# Shaping a minibinder for a FaeA-like protein of Yersinia intermedia

The site on this FaeA-like family protein from Yersinia intermedia posed a problem of mixed chemistry. Its largely helical surface placed glycine and small nonpolar residues among hydroxyl, amide and charged groups. A binder had to cover the nonpolar parts while compensating any polar group that it took out of water.

Target sequence: MQKEAVKTARSERQVTQVYGVLSTLCAQRYGPDGEIPPQSAWPKTRDIADLCDISIYLSRQVLLTLVARCKVQVTPHSINNSLRWFIIENKGTVVQGE

Starting minibinder: MSKELKELLKEIKKIKKESSKIEILDIEIINIKGLASVVATLYSKNGEVFMIRQNFKKELTYKDVAEIIEAVKKLGFPSIEIILKKFKKQ

Structure prediction before any mutation:
């Protein structure tokens, strides 16, 4: 009954942390009109790993999980030796509205 | 309360209303030099996960956190966990 929710919450805590850290890093990088910056200015996998005090490997795996959930987008190729990550803004989710 | 907190609570209430099976609300507060994000994650009995985030244009103080705690407690979730993480990036 509660056991499934507790197991899920325990396994998801790192995902929540990475999502919040990336969101804050992205908020620093929007242009003056709210435009998404060039991909070369997007946070790196290492930026997340360092702030969360986790390995680069774990950082990438969690970020990919967020990509699969449509919460984060990633560059198709490395830029200066790192994939780049940015929040997907889903304001007023089109399907349900706000 | 701030507009950002009102928006966050509105989204949490929407999910709670649309899913009667939410058992855990996890609030993670991320302060990074001059900015903050609050991530609300809702977990159902069935293992479903719903993630909401709200950015704030300032770091959240202890008083701000207390306001969030009070507001989310009124929502009536069976279990609530609130974690504040303060990060300093050079």

The 90-residue binder met the site with four β-strands. All structures and binding effects here were computed rather than measured, and may be mistaken. Each mutant was made from, and compared with, the baseline, meaning the best design up to that point.

## R53K

Binder Arg53, on strand 3, hydrogen-bonded to target Tyr19 and Ser23, packed against Tyr19 and Ile87, and formed a salt bridge with Glu89. With lysine there, predicted affinity was essentially unchanged, and arginine stayed. Lys53 lost the hydrogen bonds but touched Tyr19 and Ser23 and kept the salt bridge, so a long cationic side chain may have been sufficient.

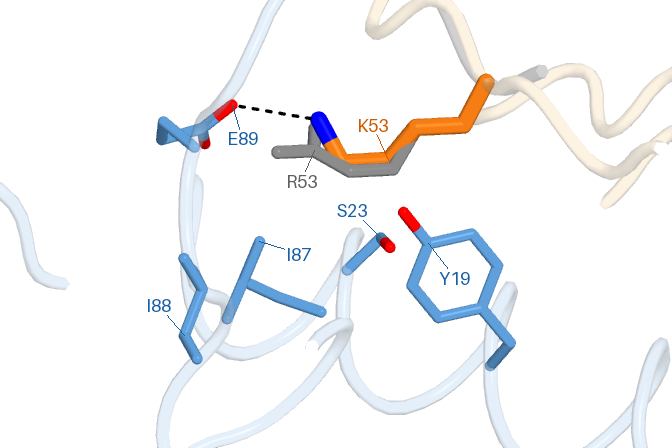
R53K near target Tyr19, Ser23 and Glu89, with the old side chain gray, the new one orange and target residues blue. Throughout, dashed lines are the polar contacts of just the one model drawn; a bond that most other predictions lack is treated as absent in the text.

## E23Q

On strand 1, binder Glu23 rested against target Gln2 and Ala5. The glutamine mutant ranked about level and was not kept. Gln23 still reached Ala5, suggesting that this contact did not need a negative charge.

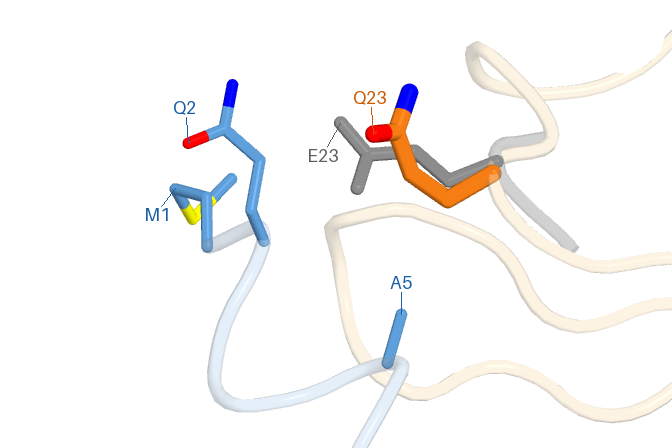
E23Q beside target Met1, Gln2 and Ala5.

## I30V/S37T

Binder Ile30, on strand 1, covered target Gly20 and Val21. Binder Ser37, on strand 2, touched target Gly20 and hydrogen-bonded to Ser23 and Thr24. Predicted affinity increased greatly with the two edits, and this mutant became the baseline.

Val30 kept the same partners, while Thr37 packed against Ser23 and retained the bond to Thr24. Removing a methyl group from one strand and adding one to its neighbor may have fitted the sheet more closely to the helix. Threonine also favors β-strands more than serine does. Neither edit was tested alone, so the credit belonged to the pair.

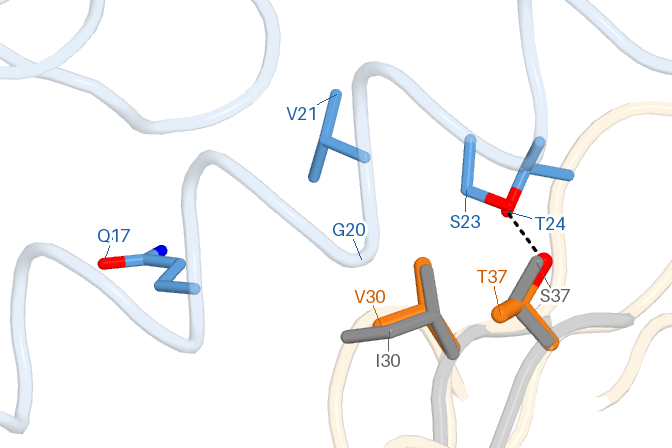
I30V/S37T facing target Gly20, Val21, Ser23 and Thr24.

## E23V/M51L

In this baseline, binder Glu23 only grazed target Ala5. Binder Met51, on strand 3, lay against target Thr16 and Tyr19 and made a backbone hydrogen bond to Lys71. The double mutant ranked far worse and was discarded. Val23 made only marginal contact, and Leu51 kept Tyr19 but lost Thr16 and Lys71. Branched leucine may have fitted poorly where flexible methionine had lain, although this mutant could not separate the edits.

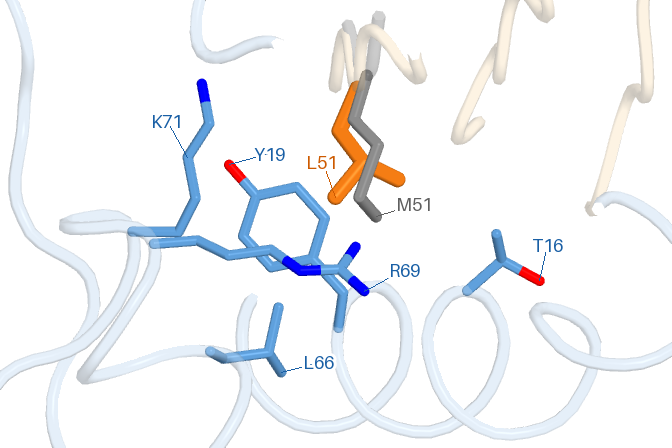
M51L among target Thr16, Tyr19 and Lys71.

## T37R

Arginine replaced binder Thr37, which sat against target Ser23 and hydrogen-bonded to Thr24. Predicted affinity was much lower, so threonine remained. The mutant could not be placed reliably on the target. A space that accepted serine and threonine probably had no room for a long, charged side chain.

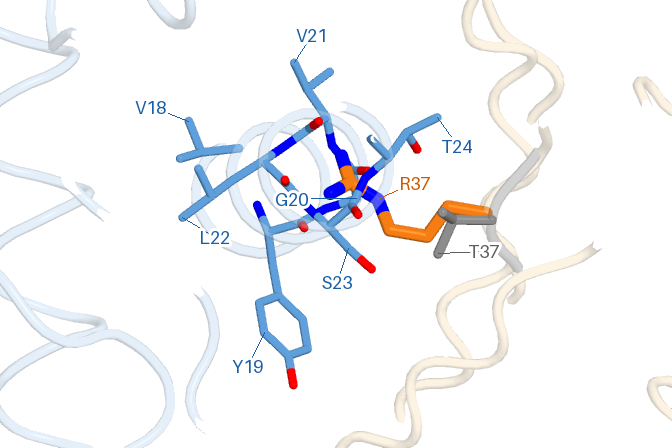
T37R laid onto the baseline pose, near target Gly20, Ser23 and Thr24.

## Y62E

Binder Tyr62, on helix 2, had no consistent contact with the target. Changing it to glutamate left the ranking about the same, and the baseline stood. Glu62 also found no partner, which probably explained the tolerance.

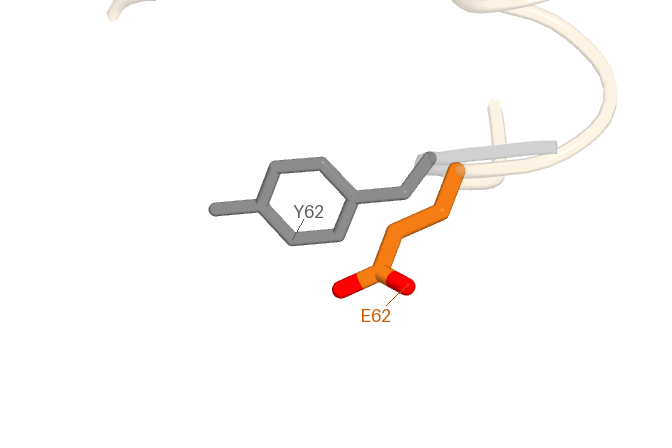
Y62E, with no target residue close enough to be drawn.

## I83D

This edit put aspartate in place of binder Ile83, which leaned on target Arg13 from strand 4. The mutant ranked far worse and was dropped. No trustworthy arrangement of the complex emerged. An acid might seem a natural partner for arginine, but binder Asp26 and Glu81 already paired with Arg13. Another may have crowded like charges together while removing nonpolar packing and a good strand former.

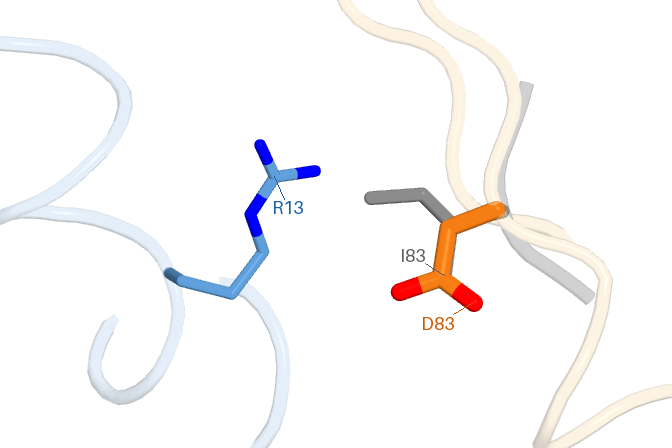
I83D laid onto the baseline pose, beside target Arg13.

## D26E

Binder Asp26, on strand 1, formed a salt bridge with target Arg13. Lengthening it to glutamate increased predicted affinity, and the edit was carried forward. Glu26 made the same bridge. Its extra methylene may have eased the geometry, but the contacts did not clearly account for the gain.

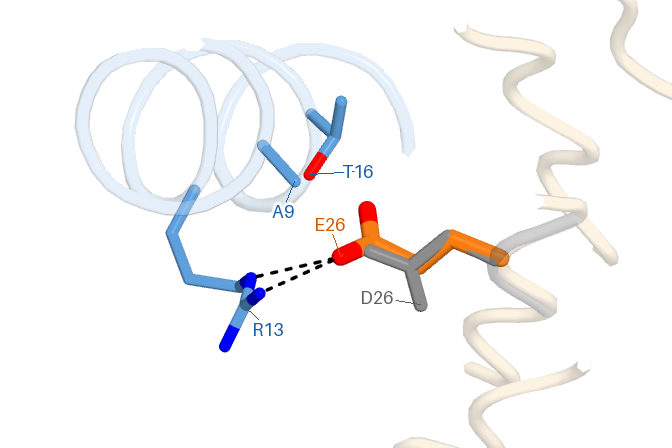
D26E near target Ala9, Arg13 and Thr16.

## E48D

Binder Glu48, on strand 3, lacked a lasting target partner. The aspartate mutant ranked worse and was set aside. Asp48 brushed target Gly97, and among other small changes binder Lys85 lost contact with target Gln17. These shifts gave no clear explanation, though aspartate's low preference for strands was one possible cause.

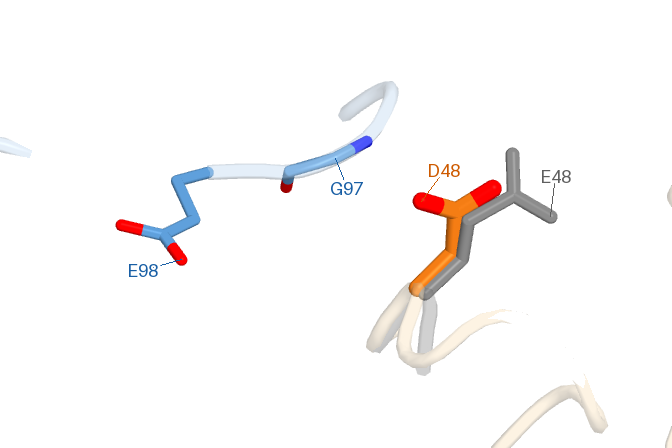
E48D near target Gly97 and Glu98.

## I32Q

Glutamine replaced binder Ile32, which lay across target Val21 and Thr24 from strand 1. Predicted affinity decreased sharply, and isoleucine was retained. The mutant's position on the target was too uncertain to assign contacts. A polar amide was probably a poor cover for the methyl groups of this patch.

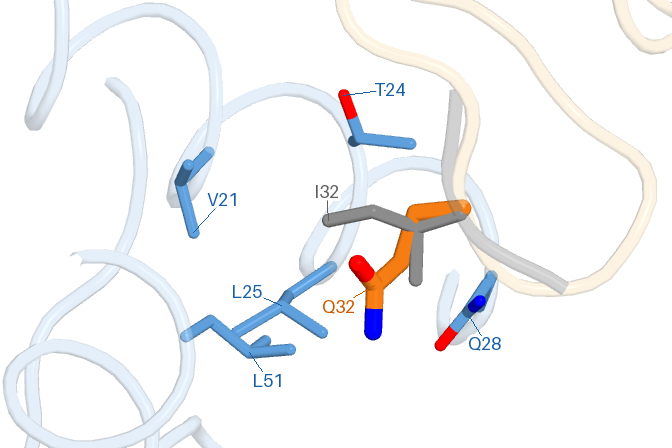
I32Q laid onto the baseline pose, near target Val21, Thr24 and Leu25.

## E28M

Binder Glu28, on strand 1, only skimmed target Thr16 and Gln17 in the baseline. With methionine there, the mutant ranked better and became the new baseline. Met28 packed against both residues, and target Thr16 also gained packing from binder Val39 and a hydrogen bond from binder Thr41. Methionine costs less to take out of water than a carboxylate does, which may have let this region settle together.

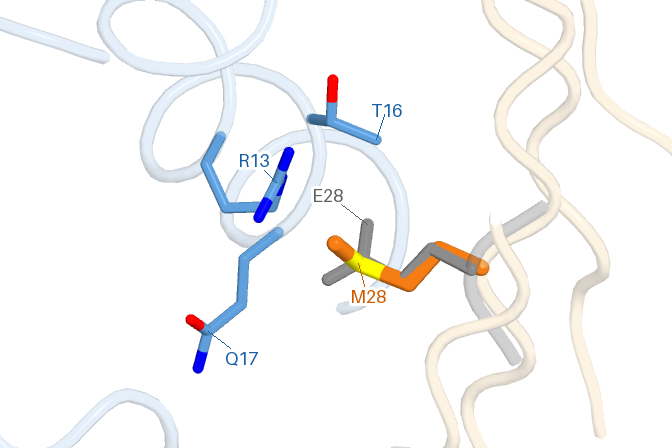
E28M facing target Arg13, Thr16 and Gln17.

## K10E

Binder Lys10, on helix 1, made no persistent target contact. Reversing its charge had no clear effect on predicted affinity, and the edit was not adopted. Glu10 likewise stayed out of the interface.

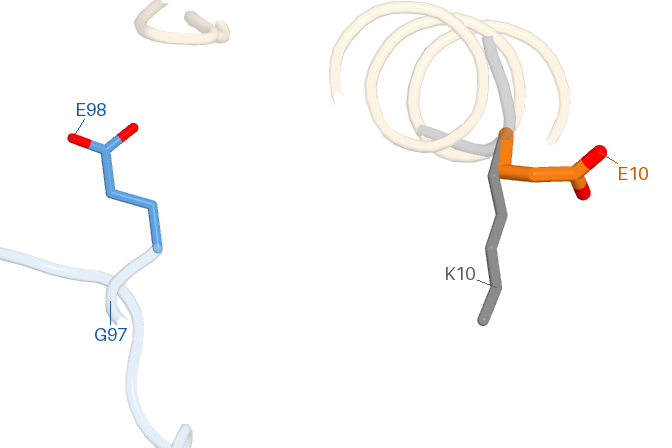
K10E with target Gly97 and Glu98.

## V39A

On strand 2, binder Val39 nestled against target Thr16 and Tyr19. Predicted affinity was lower with alanine, so valine stayed. Ala39 made only glancing contact with target Thr16 and Gly20, and binder Arg53 lost its hydrogen bond to target Tyr19. The smaller side chain probably left the interface underfilled.

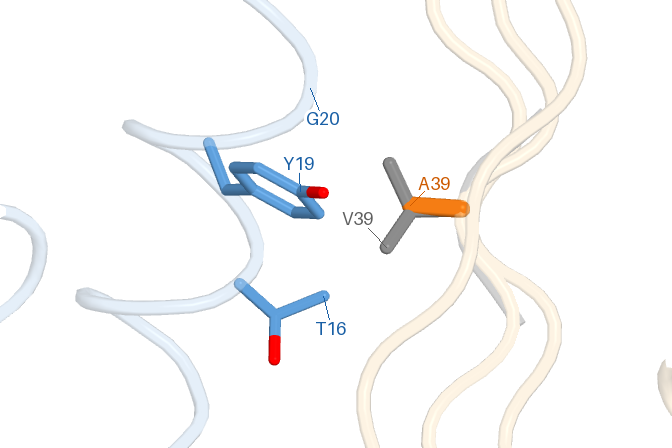
V39A opposite target Thr16, Tyr19 and Gly20.

## S20G/E23V

Binder Ser20 sat in a loop with no regular partner, while binder Glu23 touched target Gln2 and Ala5. This mutant ranked alongside the baseline and did not replace it. The new glycine stayed unengaged, and Val23 kept the Gln2 contact. Tolerance of E23V here made M51L the likelier cause of the earlier loss.

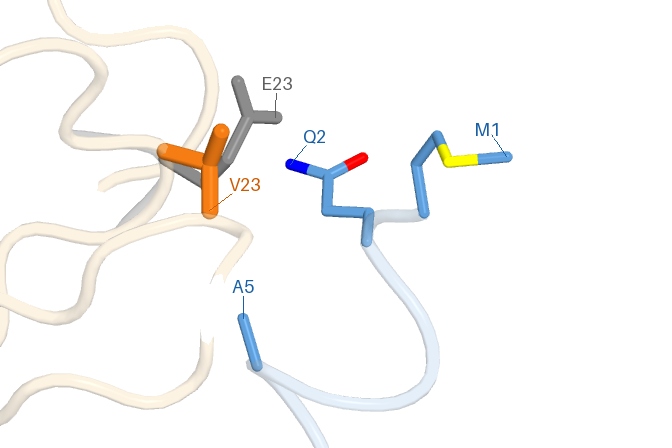
E23V beside target Met1, Gln2 and Ala5.

## K10E/E18D

Binder Lys10 and Glu18 both lay on helix 1, outside the interface. Predicted affinity held roughly steady after the two edits, and neither was kept. The new residues formed no stable target contacts, consistent with these positions contributing little.

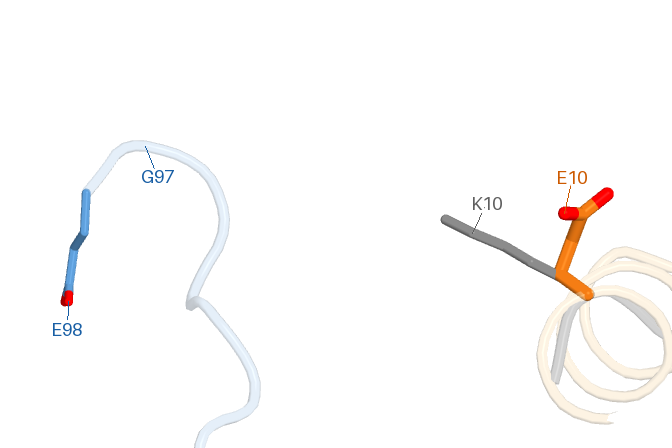
K10E from the double mutant, with target Gly97 and Glu98.

## F87Y

Binder Phe87, on strand 4, pressed against target Val21 and Leu51. The tyrosine mutant ranked about the same, leaving the baseline in place. Tyr87 preserved the packing and added a hydrogen bond to target Gln17. That bond may only have repaid the cost of removing its partners from water.

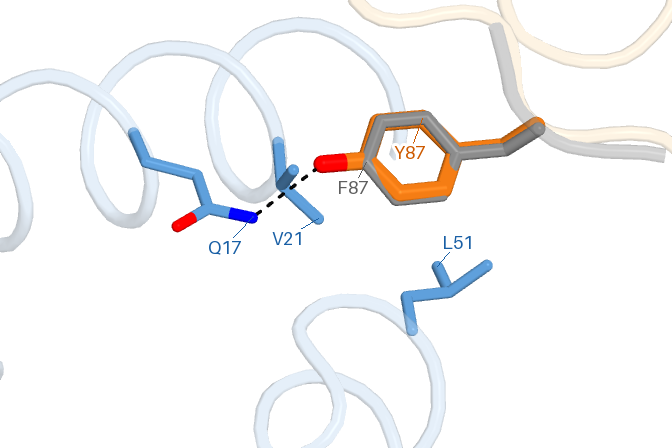
F87Y near target Gln17, Val21 and Leu51.

## E18L/E26P

Binder Glu18 had no target partner, whereas binder Glu26 both packed against target Arg13 and formed a salt bridge with it. Predicted affinity was about the same with leucine and proline, and the baseline was retained.

Leu18 remained unengaged, and Pro26 scarcely reached Arg13. The binder shifted, bringing its Leu25 onto target Ala9 and Glu12 while its Ile24 left target Ala5 and Val6. New packing may have offset the lost bridge.

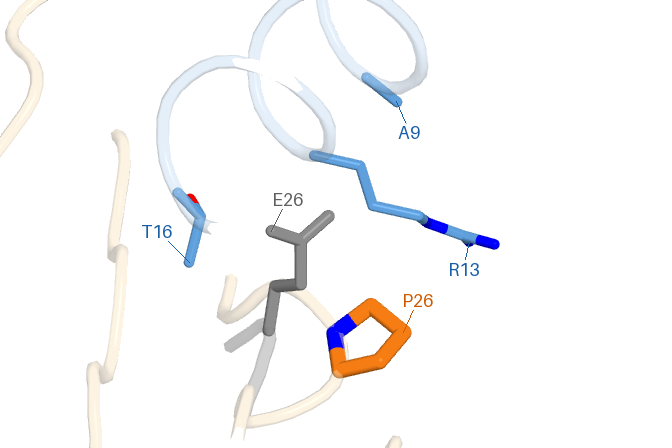
E26P near target Ala9, Arg13 and Thr16.

## E26N/V49N

Asparagines replaced binder Glu26, the partner of target Arg13, and binder Val49, which rested on target Glu12 from strand 3. The mutant ranked far worse and was rejected. Asn26 only grazed target Thr16, Asn49 lightly touched target Glu12 and Arg69, and binder Thr41 lost its hydrogen bond to target Thr16. Losing both a salt bridge and packing without compensation was the likely cause, with each edit's share unknown.

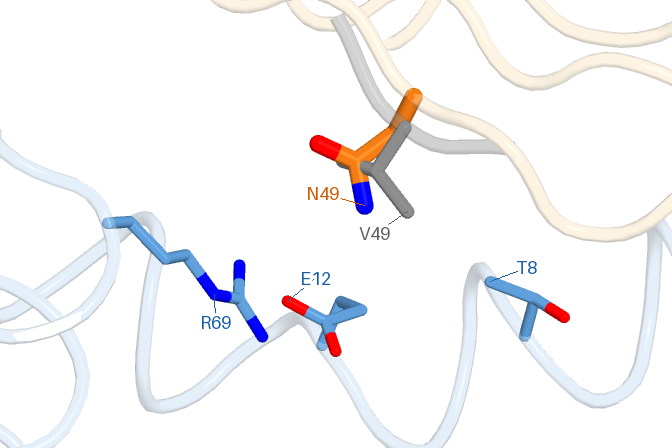
V49N near target Thr8, Glu12 and Arg69.

## The final design

The best design carried D26E/E28M/I30V/S37T. It ranked far better than the start, and its interface was predicted with confidence.

Final sequence: MSKELKELLKEIKKIKKESSKIEILEIMIVNIKGLATVVATLYSKNGEVFMIRQNFKKELTYKDVAEIIEAVKKLGFPSIEIILKKFKKQ

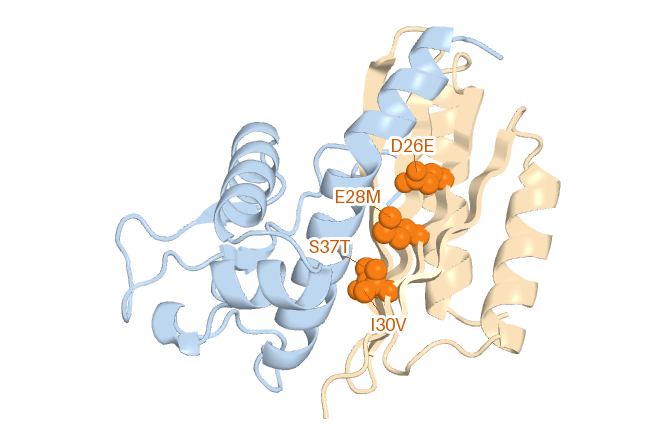
The final complex, with the target pale blue, the binder pale orange and the side chains that differ from the start as orange spheres.

## What this target wanted from a binder

The predictions favored a closely fitted, largely nonpolar sheet over the target helix from Thr16 to Thr24. Binder Met28, Val30, Ile32 and Val39 supplied that packing, with a small hydroxyl side chain at 37 bonding to target Thr24. Binder position 87 accepted either phenylalanine or tyrosine, and methionine appeared the safer choice at 51.

Around this core, the favored design met target Arg13 with binder Glu26, Glu81 and nonpolar Ile83, although a shifted pose managed without the acid at 26. It met target Glu89 with a cation at binder position 53, where arginine and lysine ranked alike.

The predictions disfavored a bulky charged residue at binder position 37, an amide at 32, an acid at 83, and shorter side chains at 39 and 48, as well as paired asparagines at 26 and 49. The edits tried on the binder's helices offered no predicted gain.